The target is a DUF2171 domain-containing protein from Alphaproteobacteria, possibly a single domain of it: MADHDHSAIKEHMHVIGADGVHIGTVYHLDGERIKLTRADSGDGRHHYLPAGLVASVDGDTVRLSANAANAVDLFEE

The starting binder is a nanobody, numbered sequentially along its chain: QVQLQESGGGLVQAGGSLKLSCTASGLTSSIDALGWFRQIARKKREFVASIDLRYGLLNYLDSVKGRFIISRDDAKNTLYLQMNSLKPEDTAVYYCAAIRVIRSPRGIRVEDYWGQGTQVTVSS

Folding the sequences together gives this model.
Amino acid sequence: MADHDHSAIKEHMHVIGADGVHIGTVYHLDGERIKLTRADSGDGRHHYLPAGLVASVDGDTVRLSANAANAVDLFEE
Amino acid sequence: QVQLQESGGGLVQAGGSLKLSCTASGLTSSIDALGWFRQIARKKREFVASIDLRYGLLNYLDSVKGRFIISRDDAKNTLYLQMNSLKPEDTAVYYCAAIRVIRSPRGIRVEDYWGQGTQVTVSS
Repeated sequence: MADHDHSAIKEHMHVIGADGVHIGTVYHLDGERIKLTRADSGDGRHHYLPAGLVASVDGDTVRLSANAANAVDLFEE
Repeated sequence: QVQLQESGGGLVQAGGSLKLSCTASGLTSSIDALGWFRQIARKKREFVASIDLRYGLLNYLDSVKGRFIISRDDAKNTLYLQMNSLKPEDTAVYYCAAIRVIRSPRGIRVEDYWGQGTQVTVSS
């Protein structure tokens, strides 16, 4: 019922794991997925995270419900 | 090699305060975050607070916001956790962690380094 939780996600926001570790930067929200910038990817590719992993959006930071190590394992193409 | 040593734990009454310290050696510009975690008996280790060193971002477990303050003394390579208004639920072994995010053509990997932990016991 919190459809508006994802509407707060904007370009350039930091994406951090539940453990506070920065793993990416928002390029844009792509349906049910968050598309990350290439600049933070290491491999020059956009990676995607399921929007369902978002725990909160606070200021210019998107915090995930999974620690960074687990979140990077969930990256999608 | 990164080595971490916690100190400052102990026994304290509910409502009291403690300040934990974590002295680090071998830290390099490649460390991306420093943080505190805790392990309550028979439970998984849980996140408490962190500093992202790349962007200076502070993060806290919701239940400790407003009570705990993470800080760092760069000159001494020391991470702190000021714990105020302590509750019996805060009783745990507290661990200091250093986290490296490795970005390579093969993708992103996360490596972590842990201290041995320091016991905090909050009595009612």

The site on the target combines strand residues such as His14, Ile16 and Arg63, loops at Ala18 to His22 and Asp40 to Asp43, and a helical patch of Ala68, Ala69 and Val72, with Phe75 nearby. Every structure here, and the effect of every mutation, is computed rather than measured. Each step mutates the nanobody and is compared with the baseline, the best design up to that point.

## Step 1: R54N

Arg54, in the binder's CDR2, forms a salt bridge with the target's Asp40. How would you describe the impact of R54N on binding?

Negligible, the prediction says. Asn54 finds no lasting contact with the target, so the salt bridge appears dispensable, perhaps because water competes well for both charges. The baseline keeps its arginine.

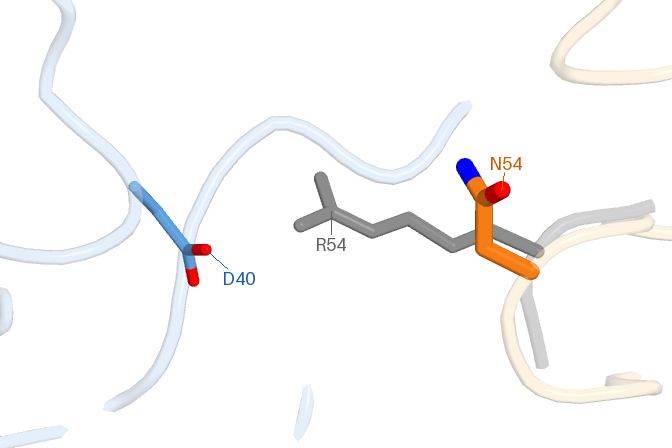
R54N beside Asp40, with the old side chain in gray, the new one in orange and the target in blue. Dashes in these pictures mark polar contacts in a single prediction; the text counts only contacts that most of the models share.

## Step 2: R103L

In CDR3, Arg103 hydrogen-bonds to the backbone of the target's His22 and Asp40. What is your best estimate: does R103L strengthen, weaken or preserve binding?

It weakens it, by this estimate, and the nanobody's position becomes uncertain. Leucine's side chain cannot donate hydrogen bonds, which probably costs the loop an anchor. The mutation is dropped.

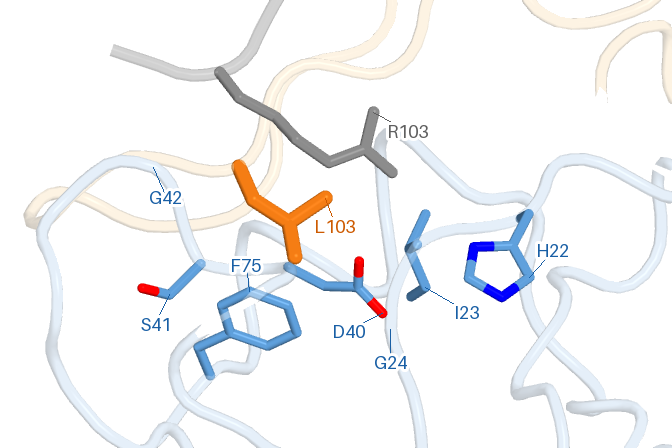
R103L laid onto the baseline's pose, near the target's His22, Asp40, Ser41 and Gly42.

## Step 3: S50Y

Ser50, in CDR2, just grazes the target's Asp19 and Gly20. If you tried S50Y, what would you anticipate?

A steep decline in predicted binding, with no reliable placement of the binder. A light contact need not mean spare room: the target's loop passes close by, and a tyrosine ring probably cannot fit. Ser50 stays.

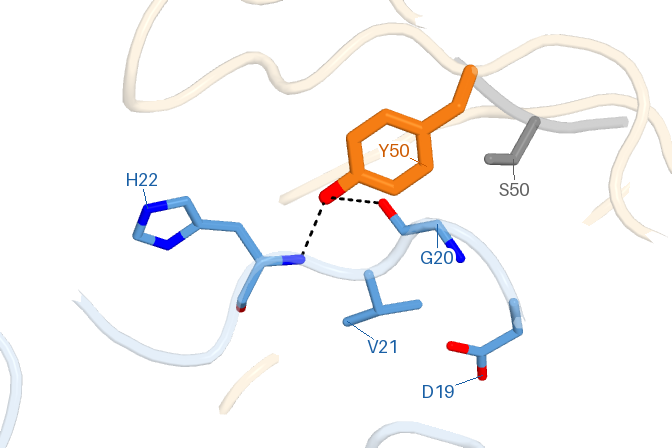
S50Y next to the target's Asp19, Gly20, Val21 and His22.

## Step 4: S104D

Ser104, in CDR3, shares a backbone-to-backbone hydrogen bond with the target's Asp43. What impact would S104D have?

Most likely none to speak of, going by the model. The bond disappears and Asp104 only skims the target's Gly42 and Asp43. Tolerating both that loss and an acid beside another acid suggests a loosely held position. The baseline is unchanged.

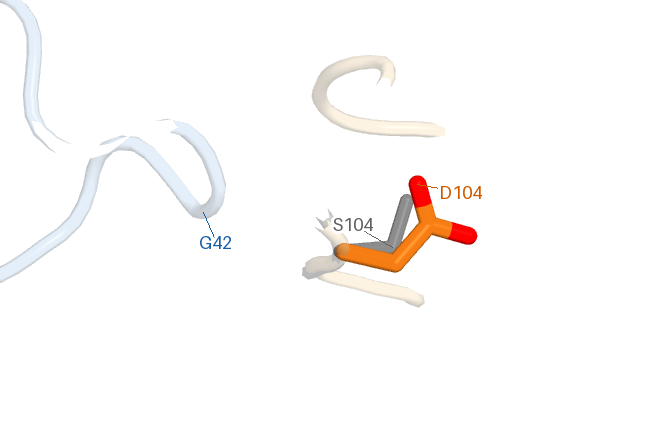
S104D beside the target's Gly42.

## Step 5: P105Q

Next along CDR3, Pro105 brushes the target's Gly42 and Asp43. Would you expect P105Q to strengthen, weaken or preserve binding?

It preserves it, as computed. Gln105 makes the same faint contacts, so the loop does not seem to need proline's rigidity here. With nothing gained, the mutation is left behind.

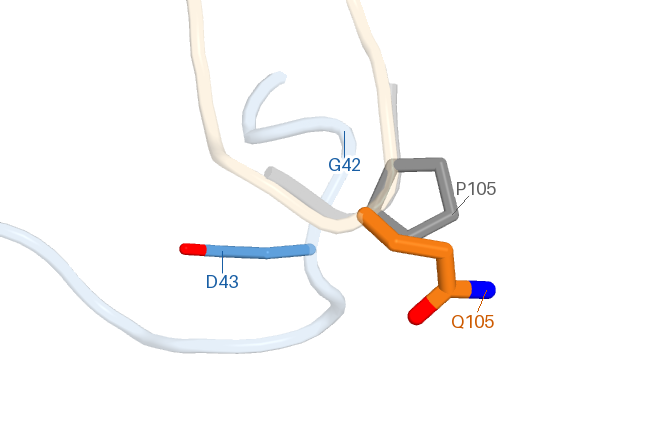
P105Q near the target's Gly42 and Asp43.

## Step 6: R103H

Back at Arg103, with its hydrogen bonds to the target's backbone at His22 and Asp40, what would you anticipate from R103H?

A decline in modelled binding, and no well-defined complex. Histidine can donate hydrogen bonds, but it is shorter and usually neutral. Together with the leucine result, this suggests that arginine's reach and charged, multi-donor tip matter. Arg103 remains.

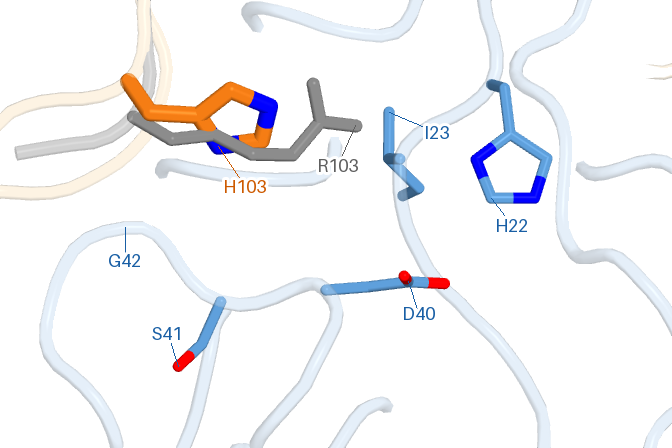
R103H among the target's His22, Ile23, Asp40, Ser41 and Gly42.

## Step 7: G107A

Gly107, in CDR3, makes glancing contact with the target's Ser41 and Asp43. How would G107A affect binding?

Hardly at all in the prediction, although the contacts shift. Ala107 grazes the target's Val72, and the binder's Val101 now rests on Val21. The binder's Arg103, Ser104 and Ile108 lose contacts with the target's Asp40, Asp43 and Ser41, respectively, while its Arg106 approaches the like-charged Arg45. The changes seem to cancel, and glycine stays.

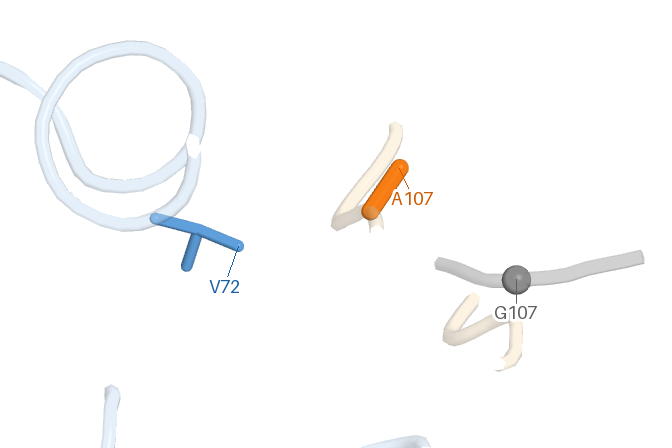
G107A near the target's Val72, with the old binder laid onto the new pose.

## Step 8: D52L

Asp52, in CDR2, lightly touches the target's Gly20 and His22. By your estimate, is binding stronger, weaker or the same with D52L?

Much weaker, by the model's estimate, and no clear pose emerges. Leucine would put a bulkier, greasy group against exposed backbone, with no way to hydrogen-bond to it. The mutation is discarded.

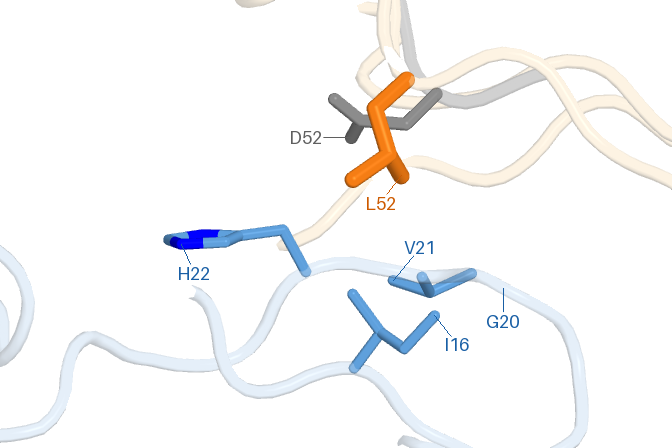
D52L facing the target's Ile16, Gly20, Val21 and His22.

## Step 9: D52N

The same Asp52, at the fringe of the target's Gly20 and His22, now becomes an amide. What outcome would you anticipate for D52N?

An improvement in predicted binding, which makes this the new baseline. Asn52 hydrogen-bonds to the backbone of the target's Gly20. Asparagine keeps aspartate's shape but can donate a hydrogen bond, which neither aspartate nor leucine normally can, and that probably explains the gain.

The neighbors adjust too. The binder's Tyr55 gains hydrogen bonds to the target's His14 and His22, and Arg54 settles against His22. Meanwhile the binder's Phe37, Leu57 and Asn59 stop packing against Asp19, His14 and Ile16, respectively.

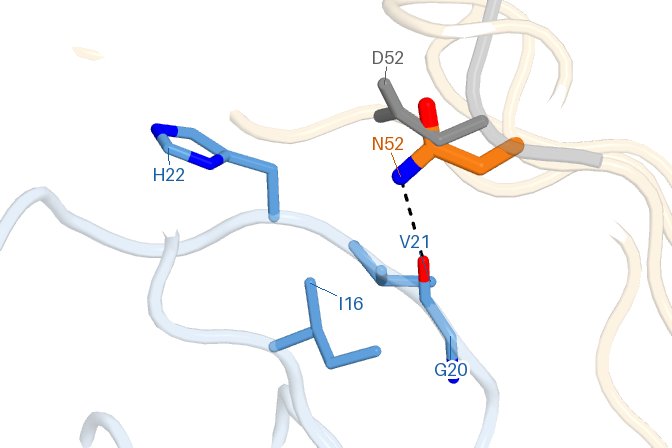
D52N facing the target's Ile16, Gly20, Val21 and His22.

## Step 10: V101I

Val101, in CDR3, sits just within reach of the target's Val21 and His22. How would you describe the impact of V101I?

Strongly negative, the prediction suggests, with the docking left unresolved. The sparse contacts do not explain such a large effect from one extra carbon, though the space may be tighter than it looks. Val101 is kept.

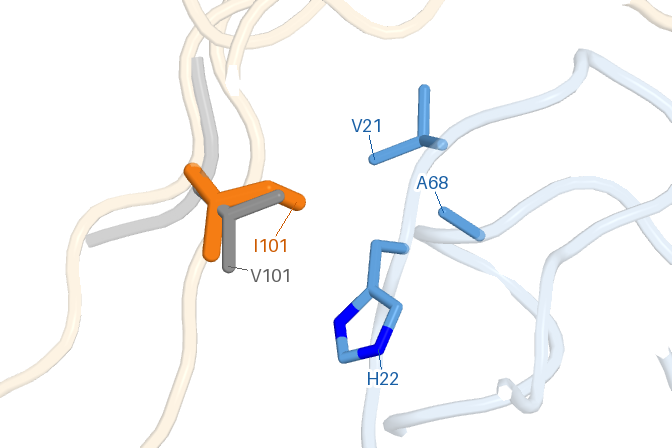
V101I near the target's Val21, His22 and Ala68.

## Step 11: A33S

Ala33, in CDR1, has only a slight contact with the target's Val21. Does A33S strengthen, weaken or preserve binding?

It weakens it sharply, by this estimate, and the binder has no dependable position. A hydroxyl beside a hydrophobic valine may give up water without finding a partner, though so slight a contact makes that a guess. Alanine stays.

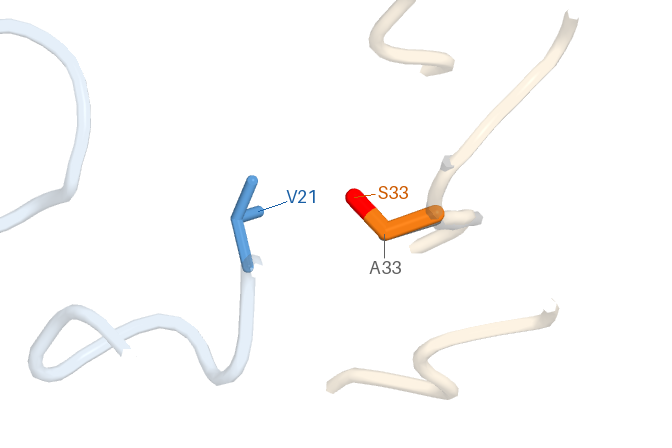
A33S laid onto the baseline's pose, beside the target's Val21.

## Step 12: Y55R

Tyr55, in CDR2, lies against the target's His14 and His22 and hydrogen-bonds to both. If you tried Y55R, what would you expect?

A large predicted decline, without a convincing complex. Tyrosine offers the histidines a flat ring and a hydroxyl that can donate or accept. Flexible, charged arginine probably cannot reproduce that fit, and the baseline retains Tyr55.

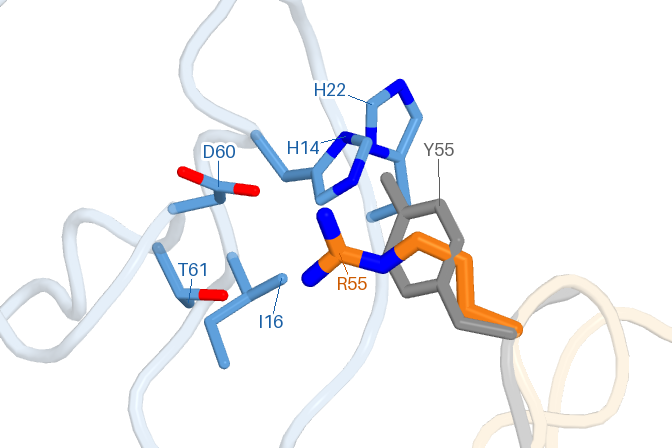
Y55R laid onto the baseline's pose, near the target's His14, Ile16, His22, Asp60 and Thr61.

## Step 13: G107S

Gly107 still only brushes the target's Ser41 and Asp43. What impact would G107S have on binding?

Very negative in the prediction, with no settled pose. Alanine was tolerated here, so glycine is not always required. The hydroxyl may be at fault, or the baseline with Asn52 may be less able to rearrange; these steps cannot separate the two. The mutation is dropped.

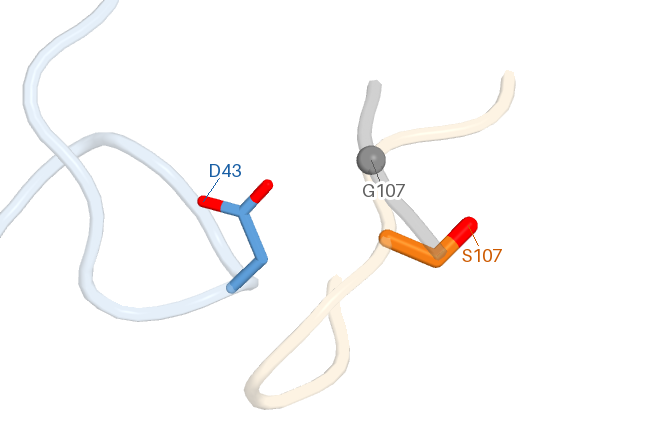
G107S laid onto the baseline's pose, beside the target's Asp43.

## Step 14: I108F

Ile108, in CDR3, nestles against the target's Ser41, Val72 and Phe75. What is your best estimate for I108F: stronger, weaker or unchanged?

Far weaker, as modelled, and the binding mode is in doubt. Both side chains are hydrophobic, so shape is the likely problem: a broad, rigid ring may not enter a hollow that suits branched isoleucine. Ile108 stays.

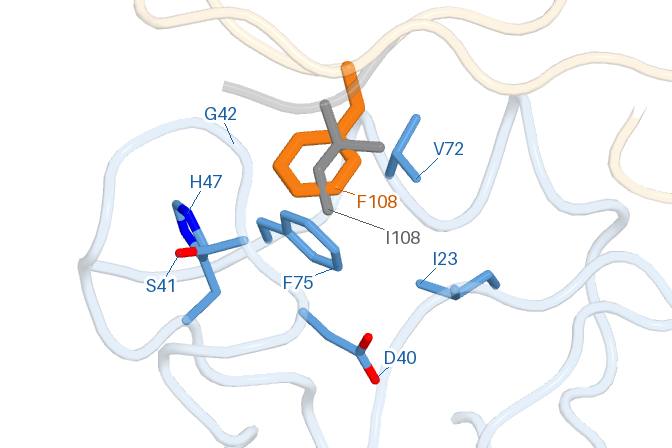
I108F among the target's Ile23, Ser41, His47, Val72 and Phe75.

## Step 15: N59S

In the current baseline, Asn59 of CDR2 rests against the target's Gly20. What would you anticipate from N59S?

An improvement in computed binding, and the mutation joins D52N in the baseline. Ser59 hydrogen-bonds to the target's Arg63, its small hydroxyl apparently well placed to accept from the arginine. That seems to outweigh the lost packing between the binder's framework Phe47 and the target's Ala18.

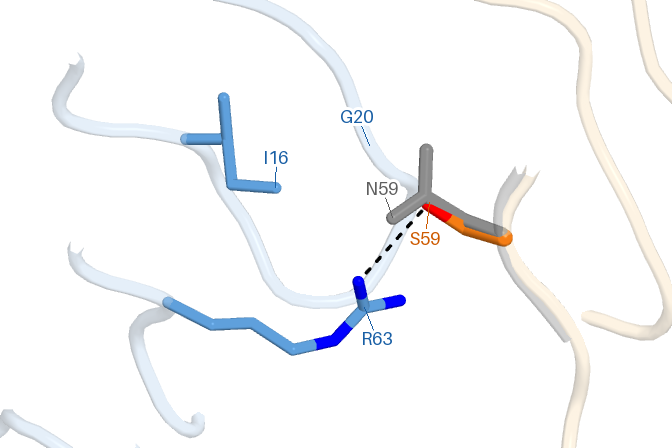
N59S near the target's Ile16, Gly20 and Arg63.

## Step 16: V110F

Val110, in CDR3, presses on the target's Ala68, Ala69 and Val72. How would you describe the impact of V110F?

Severely negative, according to the model, which can no longer place the binder with assurance. These small helical residues let valine come close, and phenylalanine would probably push the surfaces apart. Val110 is retained.

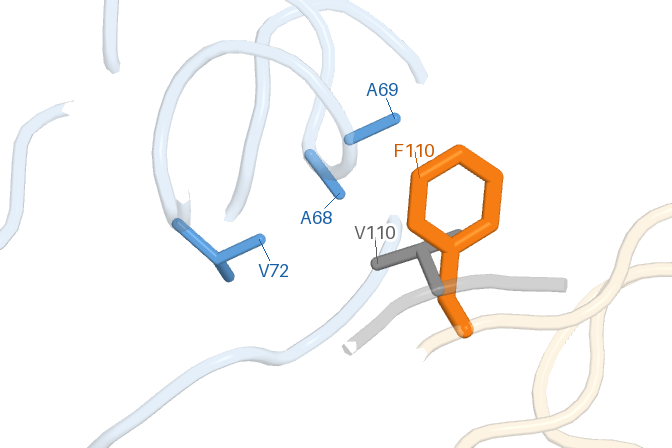
V110F laid onto the baseline's pose, against the target's Ala68, Ala69 and Val72.

## Step 17: R54N

Arg54 now leans on the target's His22 as well as forming its salt bridge with Asp40. With Asn52 and Ser59 in place, does R54N strengthen, weaken or preserve binding?

It strengthens it, by this estimate, and is carried forward. Asn54 only grazes His22, while the binder's Phe47 regains its contact with the target's Ala18. These contacts do not fully explain the gain, though a shorter side chain may let the binder settle more comfortably. The same mutation was neutral in step 1, so its value evidently depends on the surrounding sequence.

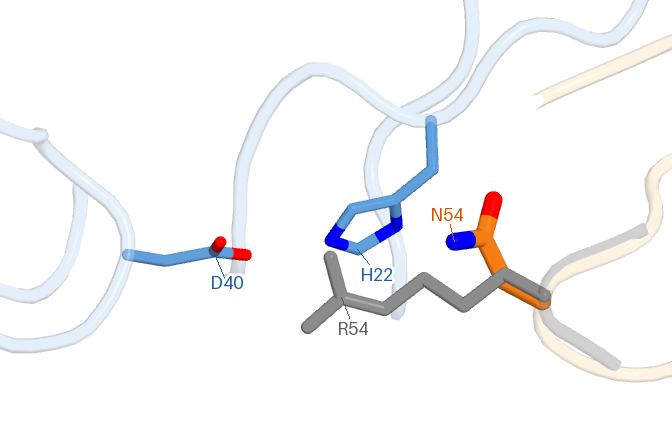
R54N near the target's His22 and Asp40.

## What this target wants

The best design carries D52N, R54N and N59S, all in CDR2. Its predicted binding is far better than the starting nanobody's, and its interface is modelled with confidence: QVQLQESGGGLVQAGGSLKLSCTASGLTSSIDALGWFRQIARKKREFVASINLNYGLLSYLDSVKGRFIISRDDAKNTLYLQMNSLKPEDTAVYYCAAIRVIRSPRGIRVEDYWGQGTQVTVSS

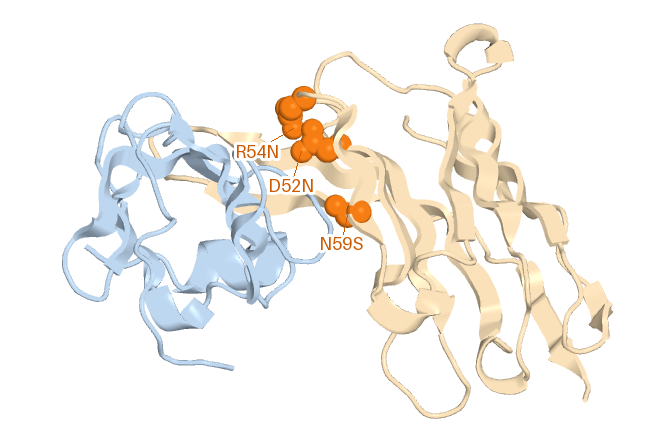
The whole final complex, with the target in pale blue, the binder in pale orange and the side chains that differ from the start as orange spheres.

The predictions favor compact polar side chains in CDR2. The binder's Ser50 and Asn52 hydrogen-bond to the target's backbone at Asp19 and Gly20, and Ser59 pairs with Arg63. Tyr55 supplies a ring against the target's His14 and His22, plus a hydrogen bond to His22. With Asn52 and Ser59 present, position 54 does better as asparagine than as arginine.

In CDR3, they favor a long, positive donor at 103, where arginine ends up with both a backbone hydrogen bond and a salt bridge to the target's Asp40. Branched aliphatic residues suit the hydrophobic surfaces: the binder's Ile99 on Val21, Ile108 on Ser41, Val72 and Phe75, and Val110 on Ala68, Ala69 and Val72. Framework Phe47 covers the target's Ala18 and Asp19. Binder positions 104 and 105 tolerate the mutations tried, without benefit.

The main thing to avoid, by these predictions, is added bulk: aromatic rings at 50, 108 or 110, leucine at 52, and even isoleucine at 101. Serine at 33 or 107 and arginine at 55 also fare badly. A residue that makes little contact with this target may still have very little freedom to change.